Fitting a nanobody to a DUF427 protein

A tryptophan sits in one of the strands of our target, a DUF427 domain-containing protein from leotiomyceta. It offers a broad aromatic ring in a site that also holds tyrosines, cysteines and charged loop residues.

The target sequence: MPHVTATFNGKVIAEAEKWEYVEGNIYFPPDSVDQSVLSKSRLTTSCPWKGMASYYNINVDGKEAQDAAWYYPEPLTDKAAPIKDHVAFCR

The starting nanobody: EVQLQASGGGLVQAGGSLRLSCAASRSFFIFKRMGWYRQAPGKQRELVASITSDGRTNYPDSVKGRFAISRDNAENTVYLQMNSLKPEDTAVYYCNTRTRAGGEFWGQGTQVTVSS

Backbone model:
């Protein structure tokens, strides 16, 4: 699989050799994401087959993007199981 | 939670214009697509305009050239400009969004009535 990165404010905040691709979004394994730049948001959204998405804010060097990443802690269907806890980023 | 508030409906004579507004409770950054649908009594809900995050618009032939969708990212608001209105445009108009994560949300309807 191709190497993928996510960058925010000049910093690589996720980097993976193995990842999932669902509905046009790259889902990074949780161990490939720099958790130090993420903080939990109150926002949740519901998807009929993936389940409830929880959101993060990103803060790098004082620049913040609210609700800029999401993950599914409890996938609703077996089809969604591969992306459990994987993090996707808004672009 | 994502909430959508539609407004701007009303009564207008044929040939007239209305502008509908749909205000979102969240920044448009999280939305992949916004759209307007309508439903007349006894008919199925149908798309009348959509706009993607990159600005691509889509209209069915029944409204193409008469309706224009636009967005104001600073106000988190999507507009539907409806010109050259006809009695057959009479319906409840709903705004809708799909987030990048895959969730879909609907606003309350706003009534548009076009008299002859």
């Amino acid at each position: 699989m191709p190497h993928v990165t996510a960058t925010f404010n000049g910093k690589v905040i996720a980097e993976a050799e193995k990842w999932e691709y669902v509905e046009g979004n790259i889902y990074f394994p949780p161990d490939s994401v720099d958790q130090s730049v993420l903080s939990k948001s109150r926002l949740t959204t519901s998807c009929p087959w993936k389940g409830m998405a929880s959101y993060y804010n990103i803060n790098v060097d004082g620049k913040e993007a609210q609700d800029a990443a999401w993950y599914y802690p409890e996938p609703l269907t077996d089809k969604a199981a591969p992306i459990k806890d994987h993090v996707a980023f808004c672009r | 939670e994502v909430q959508l508030q539609a407004s701007g409906g009303g009564l207008v004579q044929a040939g007239g214009s209305l502008r509908l507004s749909c205000a979102a409770s969240r920044s448009f950054f999280i939305f992949k697509r916004m759209g307007w649908y309508r439903q007349a009594p006894g008919k199925q809900r149908e798309l009348v305009a959509s706009i993607t995050s990159d600005g691509r618009t889509n209209y069915p032939d029944s409204v193409k050239g008469r309706f224009a969708i636009s967005r104001d990212n600073a106000e988190n608001t999507v507009y539907l400009q409806m010109n050259s209105l006809k009695p057959e445009d009479t319906a409840v108009y709903y705004c809708n969004t799909r987030t990048r994560a895959g969730g879909e949300f609907w606003g309350q309807g706003t009534q548009v009535t076009v008299s002859s």

Numbering runs sequentially along each chain, with no antibody scheme. In the binder's CDR3 loop, Arg100 and Ala101 rest against that tryptophan, Trp70, and Phe105 meets the target's Thr45. The binder's CDR1 contributes Arg26, Phe29 and Ile30. Each round makes a swap in the template, the best design so far. All structures here are computed, and every effect comes from comparing predicted interfaces rather than from measurement.

Round 1 is R26V, in CDR1, where the arginine lies against the target's Leu43. Taken alone, this variant may well bind more tightly than the start, and it becomes the template. Valine keeps the contact, and a compact nonpolar side chain probably suits a leucine better than a long, charged one does.

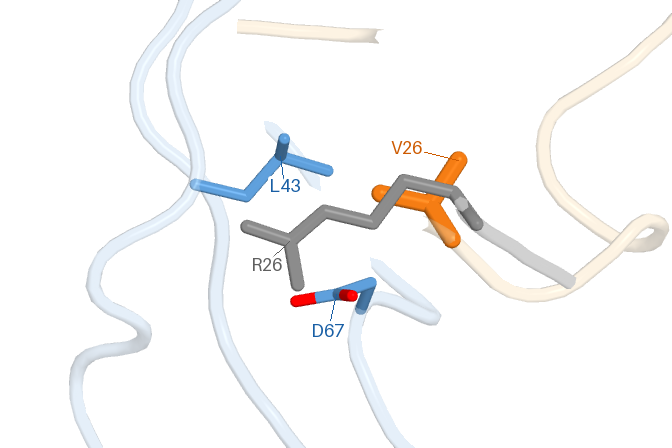
R26V beside target Leu43 and Asp67, with the old side chain gray, the new one orange and target residues blue. Here and below, any dashes link polar atoms that lie close in one sampled model; only those that persist from model to model count as bonds in the text.

Round 2 is R100W, in CDR3. Arg100 touches the target's Trp70 and Cys90, and its backbone hydrogen-bonds to Asn25. The predicted verdict is stabilizing for binding, so the swap is carried forward. Tryptophan preserves those contacts and adds the target's Arg91, while binder Ile30 gains Leu43. The wide ring likely covers this patch better, and removing a positive charge near Arg91 may help.

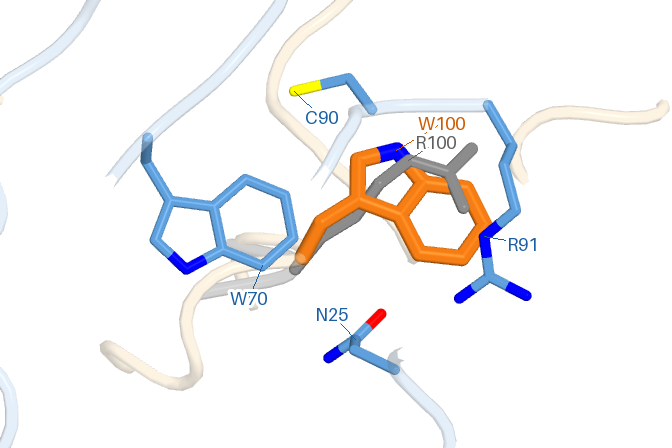
R100W with target Asn25, Trp70, Cys90 and Arg91.

Round 3 is G102R, at a CDR3 glycine that grazes the target's Glu23, Cys47 and Lys50. With this swap, computed binding comes out weaker than for the template. Arginine settles against Glu23, but binder Ala101 loses its backbone hydrogen bonds to target Lys50 and Tyr72, and binder Ile30 leaves Leu43. The loop may need glycine's flexibility to seat itself.

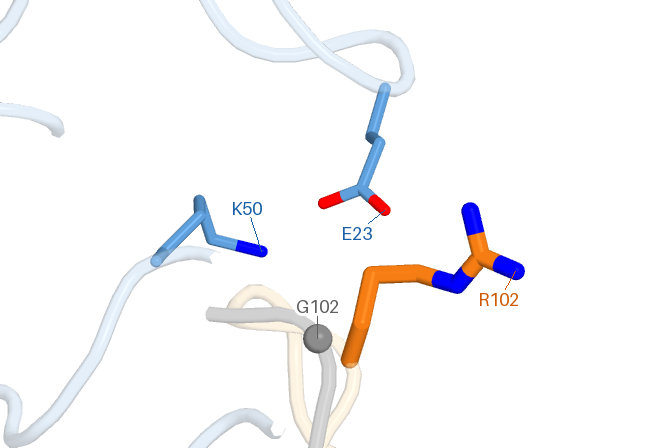
G102R with target Glu23 and Lys50.

Round 4, W100H, replaces the tryptophan spanning the target's Trp70, Cys90 and Arg91. The model expects binding to fall. Histidine retains only Trp70 and the backbone bond to Asn25, and binder Ile30 loses Leu43. The smaller ring seems unable to cover the whole patch.

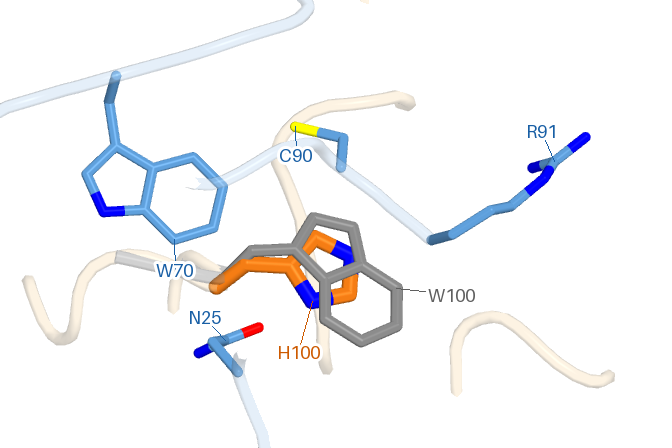
W100H with target Asn25, Trp70, Cys90 and Arg91.

Round 5 is A101I. This CDR3 alanine nestles against the target's Trp70 while its backbone bonds to Lys50 and Tyr72. The variant may well bind far less tightly than the template. The prediction finds no reliable placement for it, so contacts cannot explain the drop, though crowding by the branched side chain is plausible.

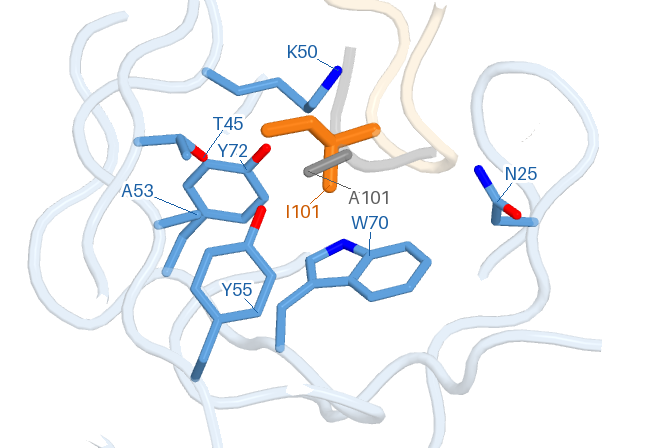
A101I among target residues including Lys50, Tyr55, Trp70 and Tyr72.

Round 6, A101T, puts threonine in place of the same alanine beside Trp70. The computed verdict is strongly destabilizing for binding. Threonine still touches Trp70, but the binder shifts and the bonds to Lys50 and Tyr72 disappear. Even a small branched side chain may hold the backbone away from its partners.

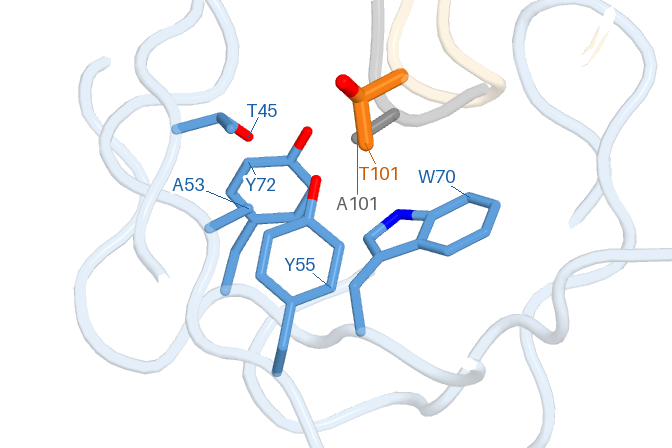
A101T with target Thr45, Ala53, Tyr55, Trp70 and Tyr72.

Round 7, A101W, trades the methyl group against Trp70 for a fused aromatic ring. Modelled binding comes out far weaker than for the template. No trustworthy arrangement emerges. Aromatic neighbors are presumably of little use if there is no room among them.

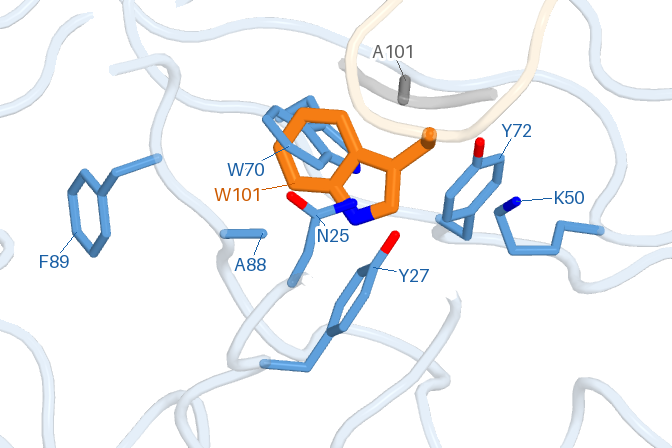
A101W laid onto the template's pose, with target residues including Tyr27, Trp70 and Tyr72.

Round 8 is G103F, at a CDR3 glycine that only brushes the target's Ser46. The model expects binding to fall sharply. Phenylalanine lies against target Thr45, Ser46 and Cys47, but the binder moves, its Ala101 loses the bonds to Lys50 and Tyr72, and its Ile30 loses Leu43. The new packing apparently comes at the expense of the loop's fit.

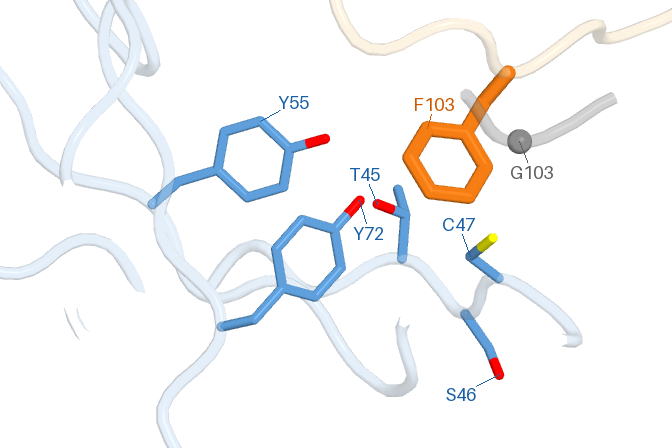
G103F with target Thr45, Ser46, Cys47, Tyr55 and Tyr72.

Round 9, R98N, changes a CDR3 arginine that has no lasting contact with the target. This variant may well bind about as tightly as the template, which stays as it is. Asparagine makes no consistent contact either, which probably explains why losing the charge matters so little.

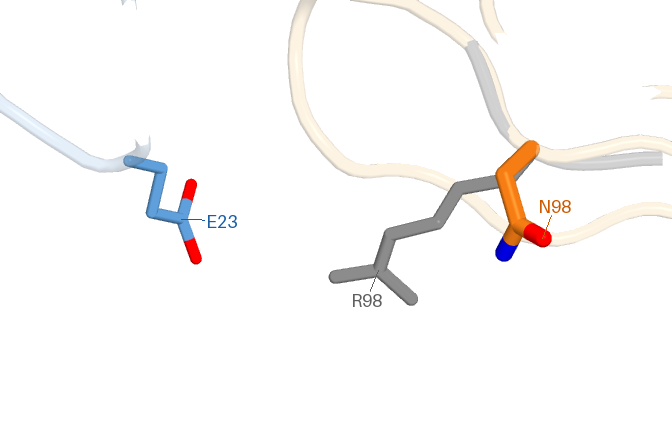
R98N with target Glu23.

Round 10, A101Y, returns to the alanine that meets Trp70, Lys50 and Tyr72. The swap is predicted to be strongly destabilizing for binding. The model cannot place this binder with any certainty. Every replacement tried here is larger than alanine, so size is a likelier cause than polarity.

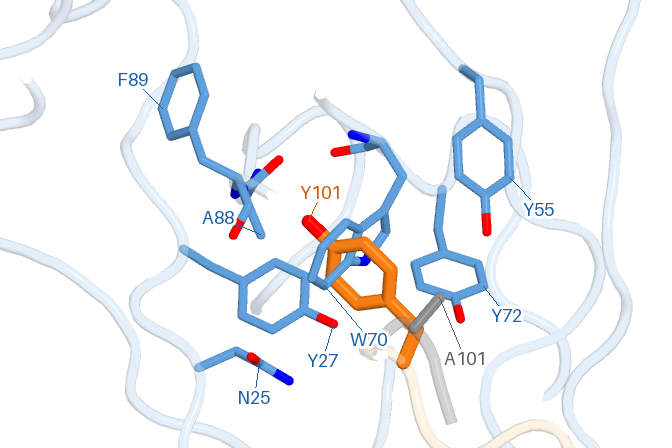
A101Y laid onto the template's pose, with target residues including Tyr55, Trp70 and Tyr72.

Round 11 is W100P, where the tryptophan covers Trp70, Cys90 and Arg91 and bonds through its backbone to Asn25. With proline, predicted binding comes out far weaker than for the template. There is no dependable structure to read, but proline lacks both the aromatic surface and a backbone NH, and either could matter.

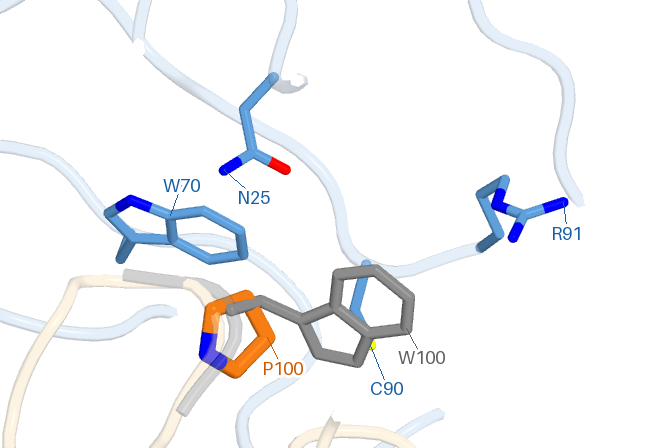
W100P with target Asn25, Trp70, Cys90 and Arg91.

Round 12, W100G, puts glycine in place of the ring on that same patch. The model expects binding to fall steeply. The backbone bond to Asn25 survives, but all of this residue's packing is gone, suggesting that the bond cannot stand in for the side chain.

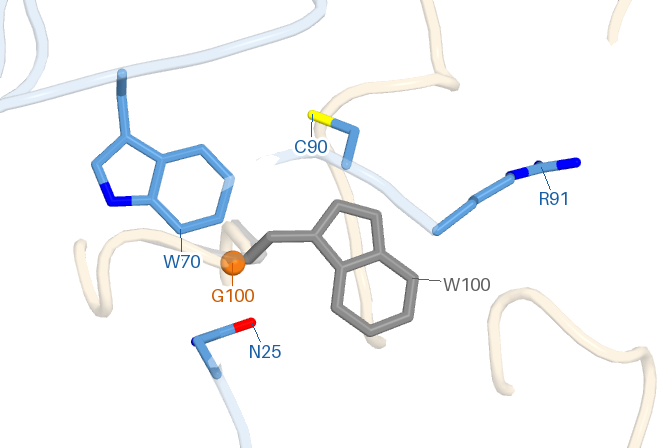
W100G with target Asn25, Trp70, Cys90 and Arg91.

Round 13, W100E, sets a negative charge where the tryptophan meets Trp70, Cys90 and the positive Arg91. This variant may well bind much less tightly than the template. Glutamate keeps Asn25 and Trp70 but loses Cys90 and Arg91, and binder Ile30 comes off Leu43. No salt bridge appears, and the patch seems to reward broad coverage over opposite charge.

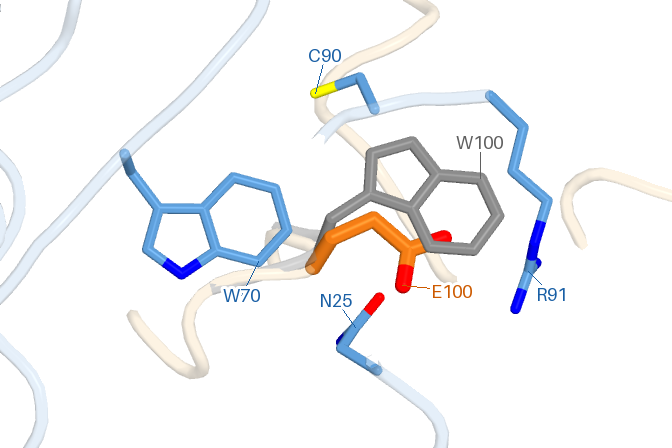
W100E with target Asn25, Trp70, Cys90 and Arg91.

Round 14 is T99P, at a CDR3 threonine with no regular partner on the target. The computed verdict is stabilizing for binding, and the proline joins the template. It only skims the target's Thr45 and Tyr55, so contacts explain little. By restricting the backbone, it may hold the binder's Trp100 and Ala101 in their bound shape.

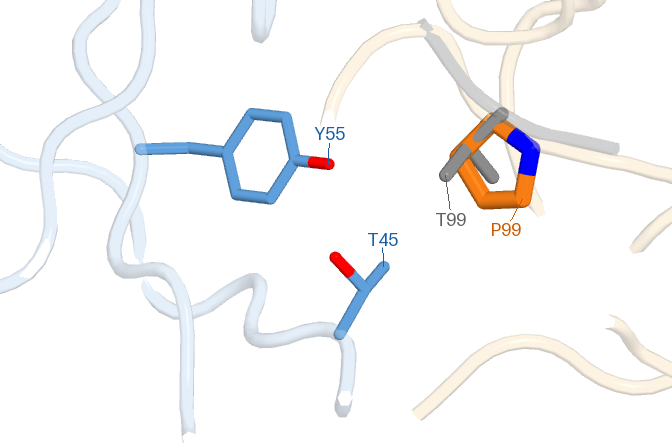
T99P with target Thr45 and Tyr55.

Round 15 tries W100H with Pro99 in place and the tryptophan still on Trp70, Cys90 and Arg91. Modelled binding comes out weaker than for the template. This time histidine holds Cys90 as well as Trp70 and the Asn25 bond, but it misses Arg91, and binder Phe29 loses target Ala68. The neighboring proline apparently cannot make up for a smaller ring.

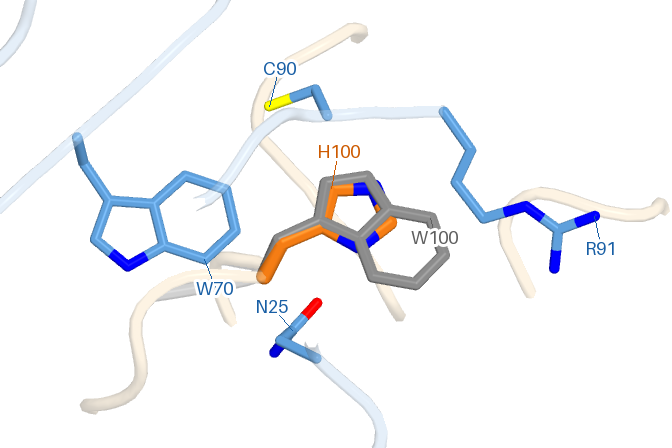
W100H with target Asn25, Trp70, Cys90 and Arg91.

Round 16 is I30L, in CDR1, where isoleucine fits against the target's Leu43, Asp67 and Cys90. The model expects binding to fall. Leucine keeps Leu43 but exchanges the others for Tyr55. Since these side chains are isomers, the position of the branch probably decides the fit.

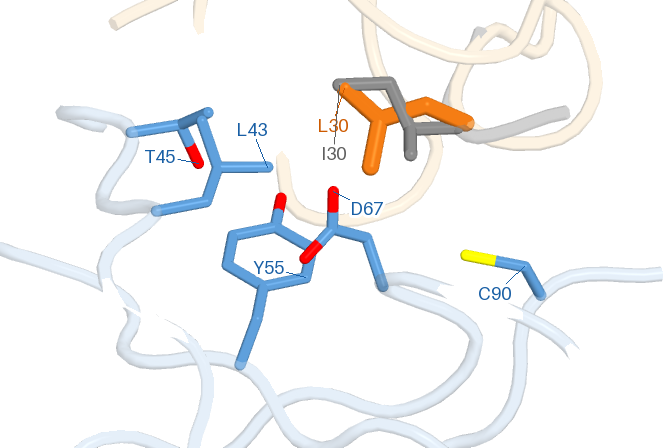
I30L with target Leu43, Thr45, Tyr55, Asp67 and Cys90.

Round 17, F29S, replaces a CDR1 ring lying on the target's Ala68, Cys90 and Arg91. Taken alone, the variant may well bind about as tightly as the template, which keeps its phenylalanine. Serine makes only glancing contact with target Gln66 and Cys90. The contacts do not explain this tolerance; perhaps the ring's packing is worth little.

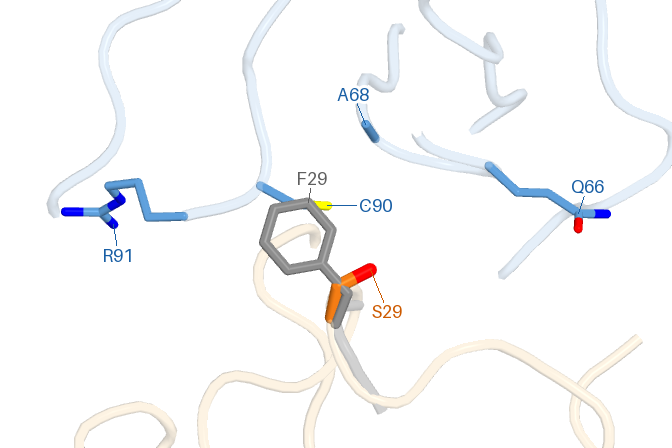
F29S with target Gln66, Ala68, Cys90 and Arg91.

The best design overall is R26V + T99P + R100W. It is predicted to bind far better than the start, and its interface is modelled with confidence.

The final sequence: EVQLQASGGGLVQAGGSLRLSCAASVSFFIFKRMGWYRQAPGKQRELVASITSDGRTNYPDSVKGRFAISRDNAENTVYLQMNSLKPEDTAVYYCNTRPWAGGEFWGQGTQVTVSS

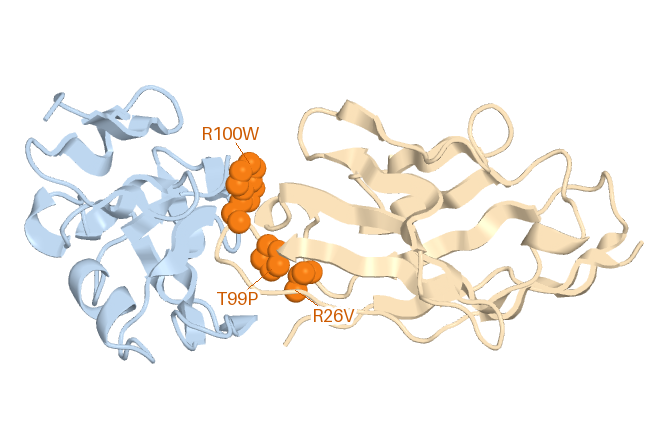
The whole final complex, with the target pale blue, the binder pale orange and the side chains that differ from the start as orange spheres.

The predictions favor a binder that pairs a large residue with a small one in CDR3. Position 100 wants tryptophan, the only side chain tried that spans the target's Trp70, Cys90 and Arg91. Position 101 wants alanine, tucked against Trp70 with its backbone bonded to Lys50 and Tyr72. Around them, the model prefers proline at 99 and glycine at 102 and 103 to the alternatives tried. Binder Phe105 also touches the target, but its importance is untested.

In CDR1, the predictions favor branched nonpolar residues by the target's Leu43, with valine at 26 and isoleucine at 30. Binder positions 29 and 98 each tolerate the swap tried there. For predicted binding, the things to avoid are shrinking position 100, enlarging position 101, and adding bulk at the glycines, where new packing comes with the loss of Ala101's backbone hydrogen bonds.